The target is a DUF600 family protein from Sphaerotilaceae. Its binding site spans the strand from Ser42 to Lys48, a neighbouring stretch from Ser57 to Asp62, nearby loops, and a helix bearing Ala68 and Asp69.

Target sequence: MSIELQVKILNDLVEIMNACSGGKYEEMWCIFSLEDPDAAWSVETKFKFIRDGNQESEFLRDPQDRIADHVVELHRLMKAHTGGTWKSFELRVGPDGKAKTKFSY

Starting binder, a 79-residue miniprotein: NPPTVSAVLVRIRSSSGRPRRVRVEIRYRDRDGRVLAVKRVFLGNKPVSEILLDEPAVRVDVTVEADAGDVTVRLELLN

All structures and binding outcomes here are computer predictions, not measurements. Each mutant is compared with the parent sequence, the best design up to that point, and every change is made in the binder.

Problem: Arginine 40, on the binder's third strand, pairs backbones with target Thr45 and hydrogen-bonds to the backbone of target Leu60. What happens on changing arginine 40 to histidine?

Solution: The mutant is expected to be a weaker binder. It finds no reliable placement, perhaps because histidine lacks arginine's reach.

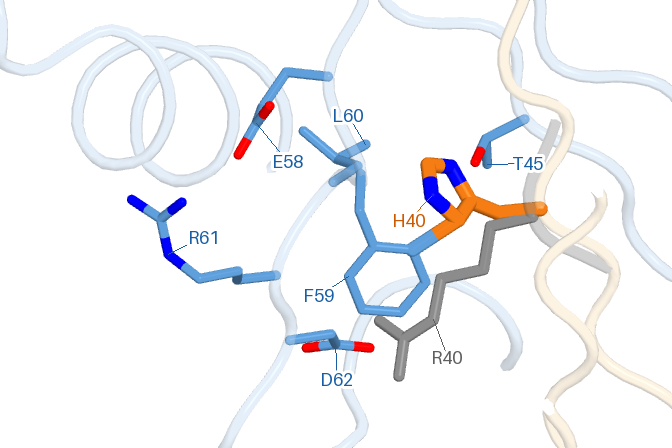
Arginine 40 to histidine near target Thr45, Phe59 and Leu60, with the old side chain gray, the new one orange and target residues blue. Only one of the repeated predictions is pictured each time, with dashes for its possible hydrogen bonds; the text counts only contacts that most of the models share.

Problem: Serine 6, on the first strand, makes no lasting target contact. What does changing serine 6 to aspartate do?

Solution: A much stronger binder is expected, and this becomes the parent sequence. Asp6 also stays clear of the target, so any effect is probably indirect. Elsewhere, binder Val38 gains a backbone hydrogen bond to target Ser57, and binder Glu55 a salt bridge to target Lys46.

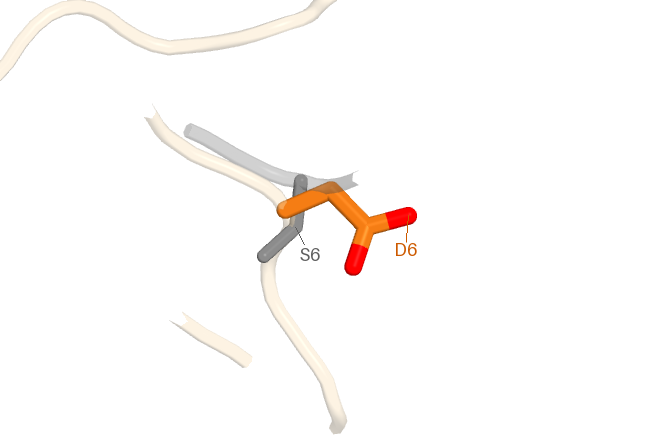
Serine 6 to aspartate, with no target residue close enough to draw.

Problem: Isoleucine 26, on the second strand, only grazes target Phe59. How does isoleucine 26 to leucine fare?

Solution: Binding is expected to weaken. Leucine grazes Phe59 too, so the contacts offer no explanation.

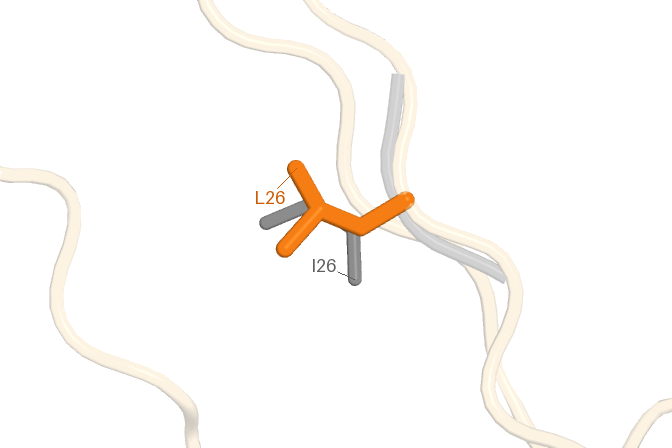
Isoleucine 26 to leucine, with no target residue in view.

Problem: Valine 35, on the third strand, has no persistent target contact. What follows from valine 35 to threonine?

Solution: This is expected to be a weaker binder. Threonine makes no steady contact either, but the Val38 and Glu55 bonds just described disappear. A polar group here may unsettle the strand.

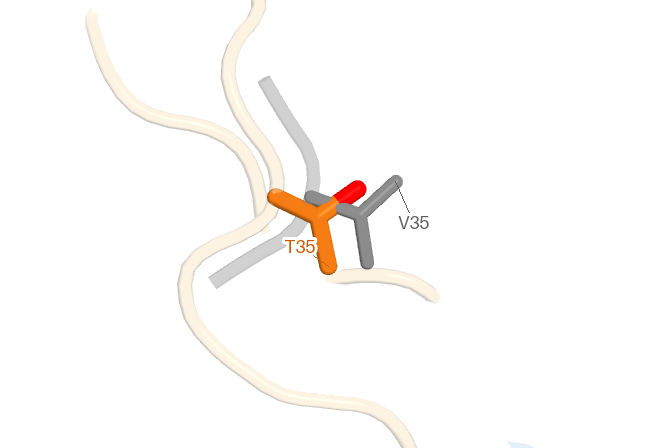
Valine 35 to threonine, with no target residue nearby.

Problem: Valine 38 rests against target Ser57, Glu58 and Phe59, with a backbone hydrogen bond to Ser57. What about valine 38 to proline?

Solution: The prediction is for weaker binding. Proline keeps the packing but loses the hydrogen bond, probably because it has no backbone NH to donate.

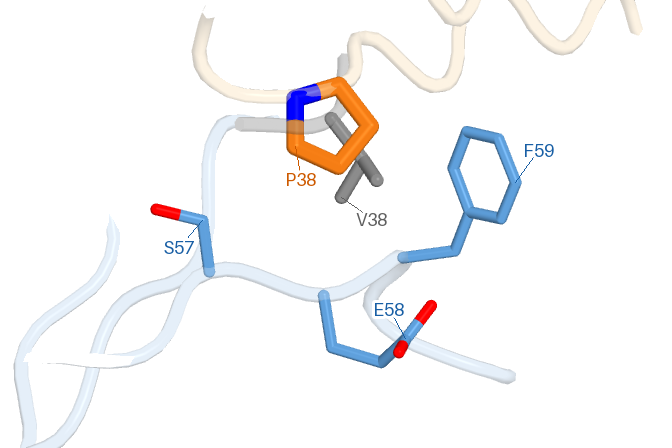
Valine 38 to proline beside target Ser57, Glu58 and Phe59.

Problem: Lysine 39 forms a salt bridge with target Glu44, while arginine 40 contacts target Thr45, Phe59 and Leu60. What if we change lysine 39 to tyrosine and arginine 40 to tryptophan?

Solution: The mutant is expected to be a much weaker binder. Tyr39 lies against target Lys46, and Trp40 keeps the Thr45 pairing and touches Phe59 and Leu60. Aromatic packing seems a poor substitute for the lost salt bridge and Leu60 hydrogen bond, though either change could be responsible.

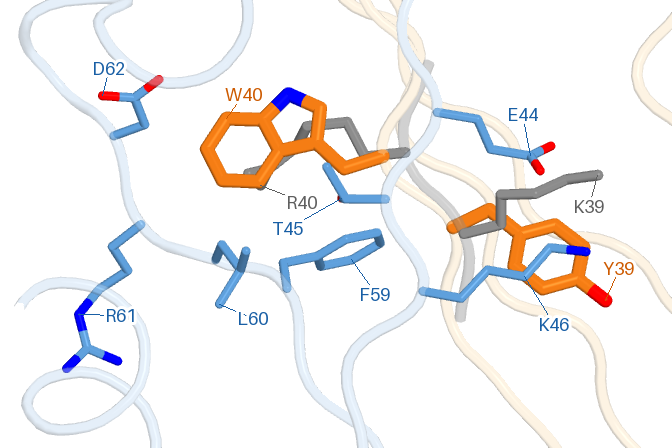
Lysine 39 to tyrosine and arginine 40 to tryptophan near target Glu44, Lys46, Phe59 and Leu60.

Problem: Arginine 40 has those same partners, and isoleucine 51, on the fourth strand, brushes target Glu44. How do arginine 40 to aspartate and isoleucine 51 to glutamate fare together?

Solution: Far weaker binding is expected, with no dependable pose. An acidic site may repel the added negative charges, but their effects cannot be separated.

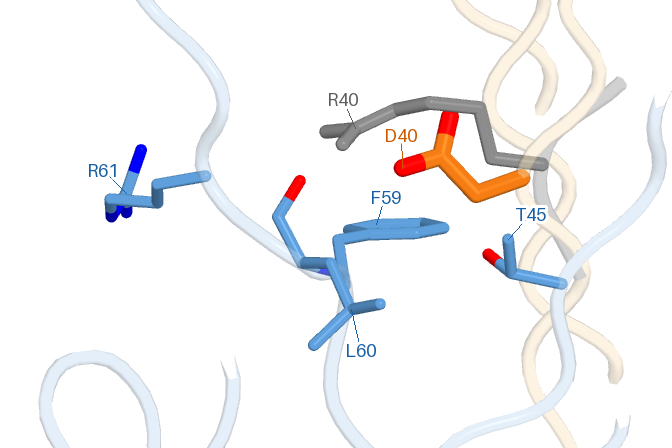
Arginine 40 to aspartate near target Thr45, Phe59, Leu60 and Arg61.

Problem: Arginine 27 leans on target Phe59, and valine 41 on target Glu44. What comes of arginine 27 to alanine with valine 41 to serine?

Solution: We expect a much weaker binder. Ala27 still touches Phe59 and Ser41 hydrogen-bonds to target Ser42, but the binder shifts, and its Arg21 loses salt bridges to target Asp65 and Asp69. The smaller side chains may hold it less firmly.

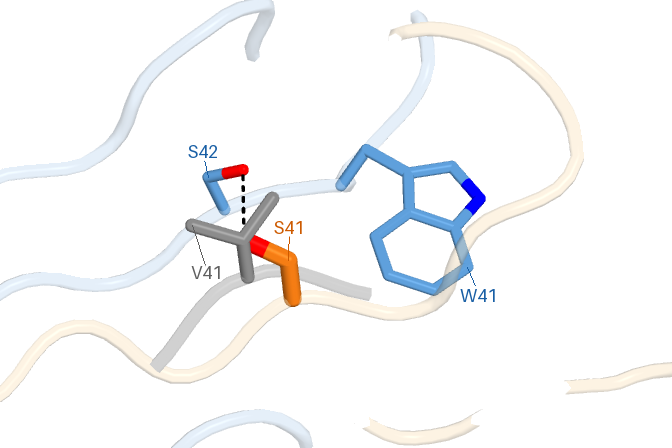
Valine 41 to serine near target Trp41 and Ser42, with the old binder laid onto the new pose.

Problem: The binder's lysine 46, in a loop, touches target Ala40 and forms salt bridges with target Glu35 and Asp36. What does lysine 46 to tyrosine do?

Solution: Binding is expected to be much weaker. The binder docks differently, and tyrosine retains only the Ala40 contact. This acidic patch probably needs a positive partner.

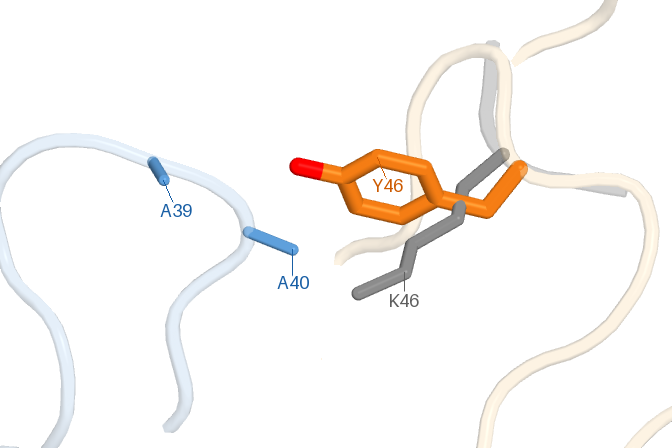
Lysine 46 to tyrosine near target Ala39 and Ala40, with the old binder laid onto the new pose.

Problem: Isoleucine 26 makes only glancing contact with target Phe59. What about isoleucine 26 to aspartate?

Solution: A far weaker binder is expected. Aspartate also skims Phe59, while binder Arg21 loses target Trp41 and Asp65. Since leucine also fell short, isoleucine's particular shape may support the binder's own sheet.

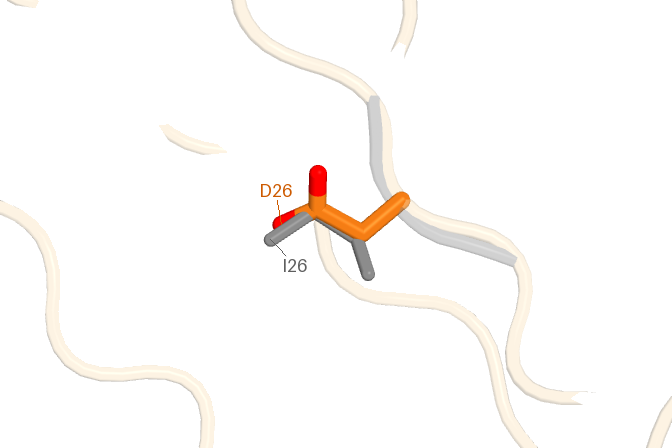
Isoleucine 26 to aspartate, with no target residue within range.

Problem: Leucine 43, on the third strand, sits against target Ser42. How does leucine 43 to phenylalanine fare?

Solution: It is expected to be a much stronger binder and becomes the parent sequence, keeping Asp6. Phe43 also lies on Ser42. Binder Glu25 gains a salt bridge to target Arg61, and binder Leu36 a backbone hydrogen bond to target Lys48, though some other contacts lapse. The flat ring may seat the strand better.

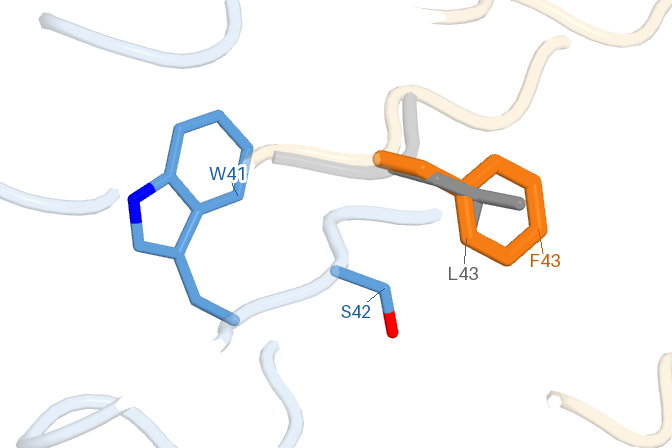
Leucine 43 to phenylalanine beside target Trp41 and Ser42.

Problem: Valine 38 touches target Ser57 through Phe59. Phenylalanine 42 pairs backbones with target Val43 and nestles against Val43, Ile67 and Ala68. What follows from valine 38 to methionine with phenylalanine 42 to serine?

Solution: Weaker binding is expected. Met38 keeps valine's partners, while Ser42 in the binder keeps only the backbone pairing. Lost hydrophobic packing is a plausible cause, although neither change is tested alone.

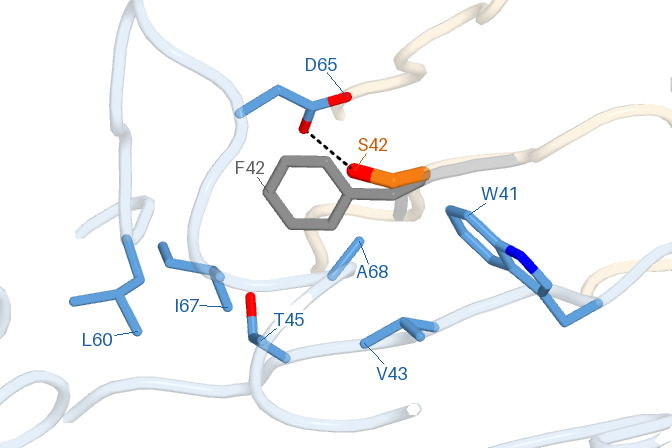
Phenylalanine 42 to serine near target Val43, Ile67 and Ala68.

Problem: Leucine 36 has a backbone hydrogen bond to target Lys48, and valine 41 touches target Glu44. What happens with leucine 36 to phenylalanine and valine 41 to threonine?

Solution: The mutant is expected to be a stronger binder, and both changes join the parent sequence. Phe36 only brushes target Lys48 and Ser57. The strand slips along by about a residue, so Thr41 now pairs with target Val43 and packs against target Trp41 and Ala68. Binder Arg21 and Arg27 gain salt bridges to target Asp65 and Glu58, respectively. The new alignment may explain the gain, which cannot be assigned to either change.

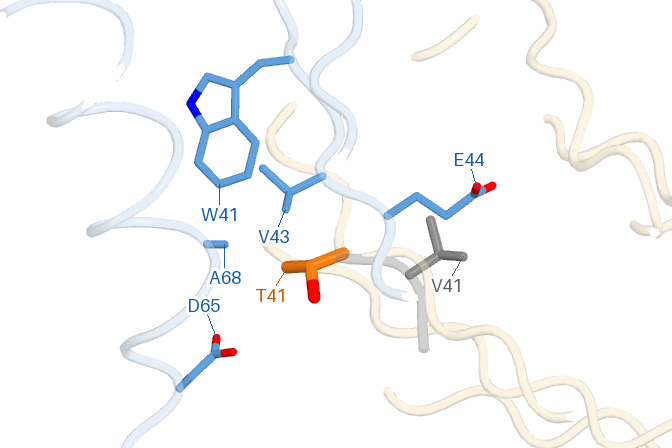
Valine 41 to threonine near target Trp41, Val43 and Ala68.

Problem: Alanine 37 now lies against target Ser57 through Phe59, and aspartate 54, in a loop, forms a salt bridge with target Lys46. What of alanine 37 to glutamine with aspartate 54 to alanine?

Solution: This is expected to be a much weaker binder. Gln37 adds hydrogen bonds to the backbone of that target stretch, but Ala54 loses contact and binder Arg27 loses its bridge to Glu58. Lost charge pairing or crowding at position 37 could be responsible.

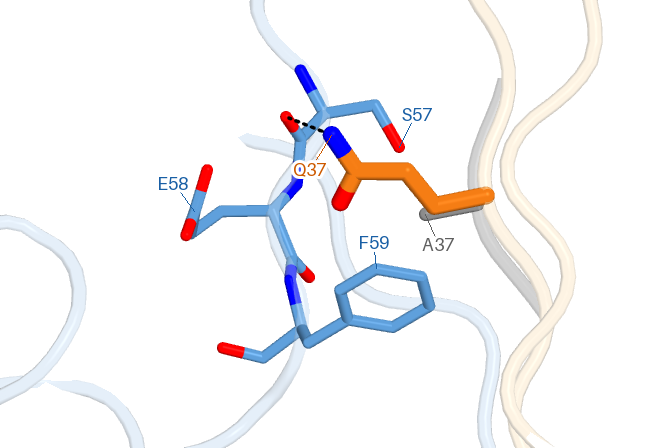
Alanine 37 to glutamine beside target Ser57, Glu58 and Phe59.

Problem: Threonine 41 pairs with target Val43 and touches target Trp41 and Ala68. What does threonine 41 to alanine do?

Solution: Expected binding falls sharply. Alanine merely grazes target Val43 and Glu44, and binder Val38 returns to target Ser57, suggesting that the strand slips back. Threonine's branched side chain probably helps hold the newer alignment.

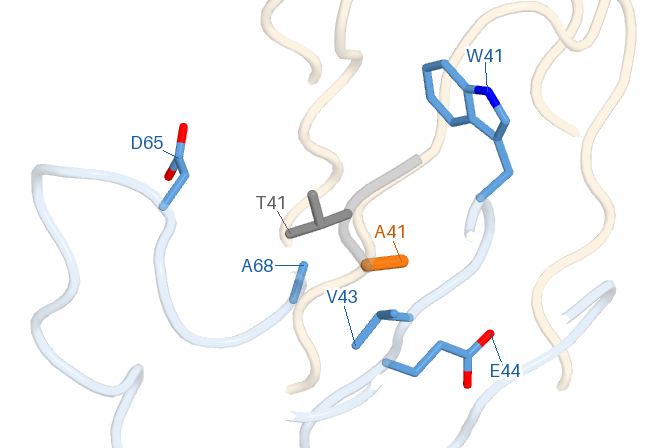
Threonine 41 to alanine near target Trp41, Val43 and Ala68.

Problem: Alanine 37 fits against target Ser57, Glu58 and Phe59. How does alanine 37 to arginine fare?

Solution: A much weaker binder is expected. It adopts another pose, with arginine scarcely reaching Ser57. Together with the glutamine mutant, this suggests that long side chains fit poorly here.

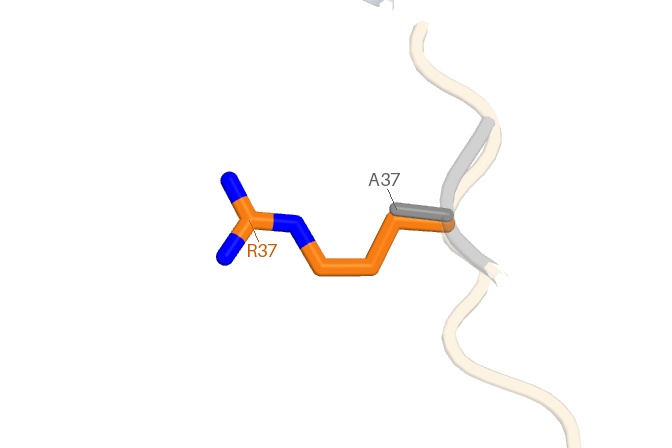
Alanine 37 to arginine, with the old binder laid onto the new pose and no target residue close enough to draw.

The best design combines serine 6 to aspartate, leucine 36 to phenylalanine, valine 41 to threonine and leucine 43 to phenylalanine. It is expected to be a much stronger binder than the start, and its interface is modelled with confidence.

Final sequence: NPPTVDAVLVRIRSSSGRPRRVRVEIRYRDRDGRVFAVKRTFFGNKPVSEILLDEPAVRVDVTVEADAGDVTVRLELLN

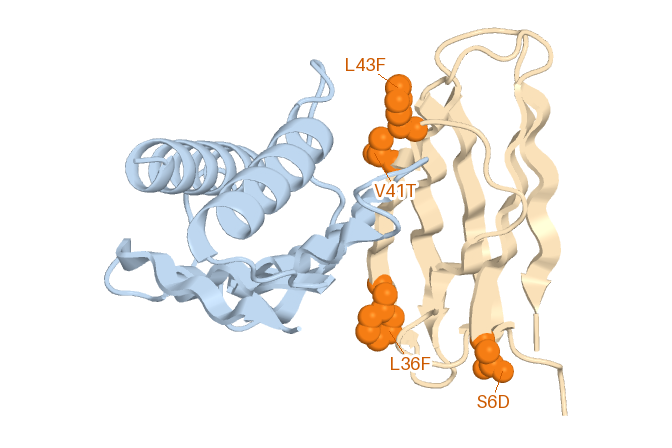
The final complex, with the target pale blue, the binder pale orange and side chains that differ from the start as orange spheres.

The predictions favor a binder that lays a strand along the target's own, with binder Lys39, Thr41 and Phe43 pairing backbones with target Thr45, Val43 and Trp41, respectively. They favor a small side chain at binder position 37, threonine over alanine at 41, and an aromatic ring at 43 against target Trp41.

Around that strand, the predictions favor complementary charges. Binder Arg21 meets target Asp65 and Asp69, Arg27 meets Glu58, Arg40 meets Glu35 and Glu44, and Lys46 meets Glu35 and Asp36. Binder Asp54 answers the target's Lys46. Away from the main contacts, Asp6, Ile26 and Val35 are worth keeping in the binder.

The predictions argue against removing the positive charges at binder positions 40 and 46, or placing a long side chain at 37. In the earlier alignment, they also disfavor proline at 38, where it removes a backbone hydrogen bond.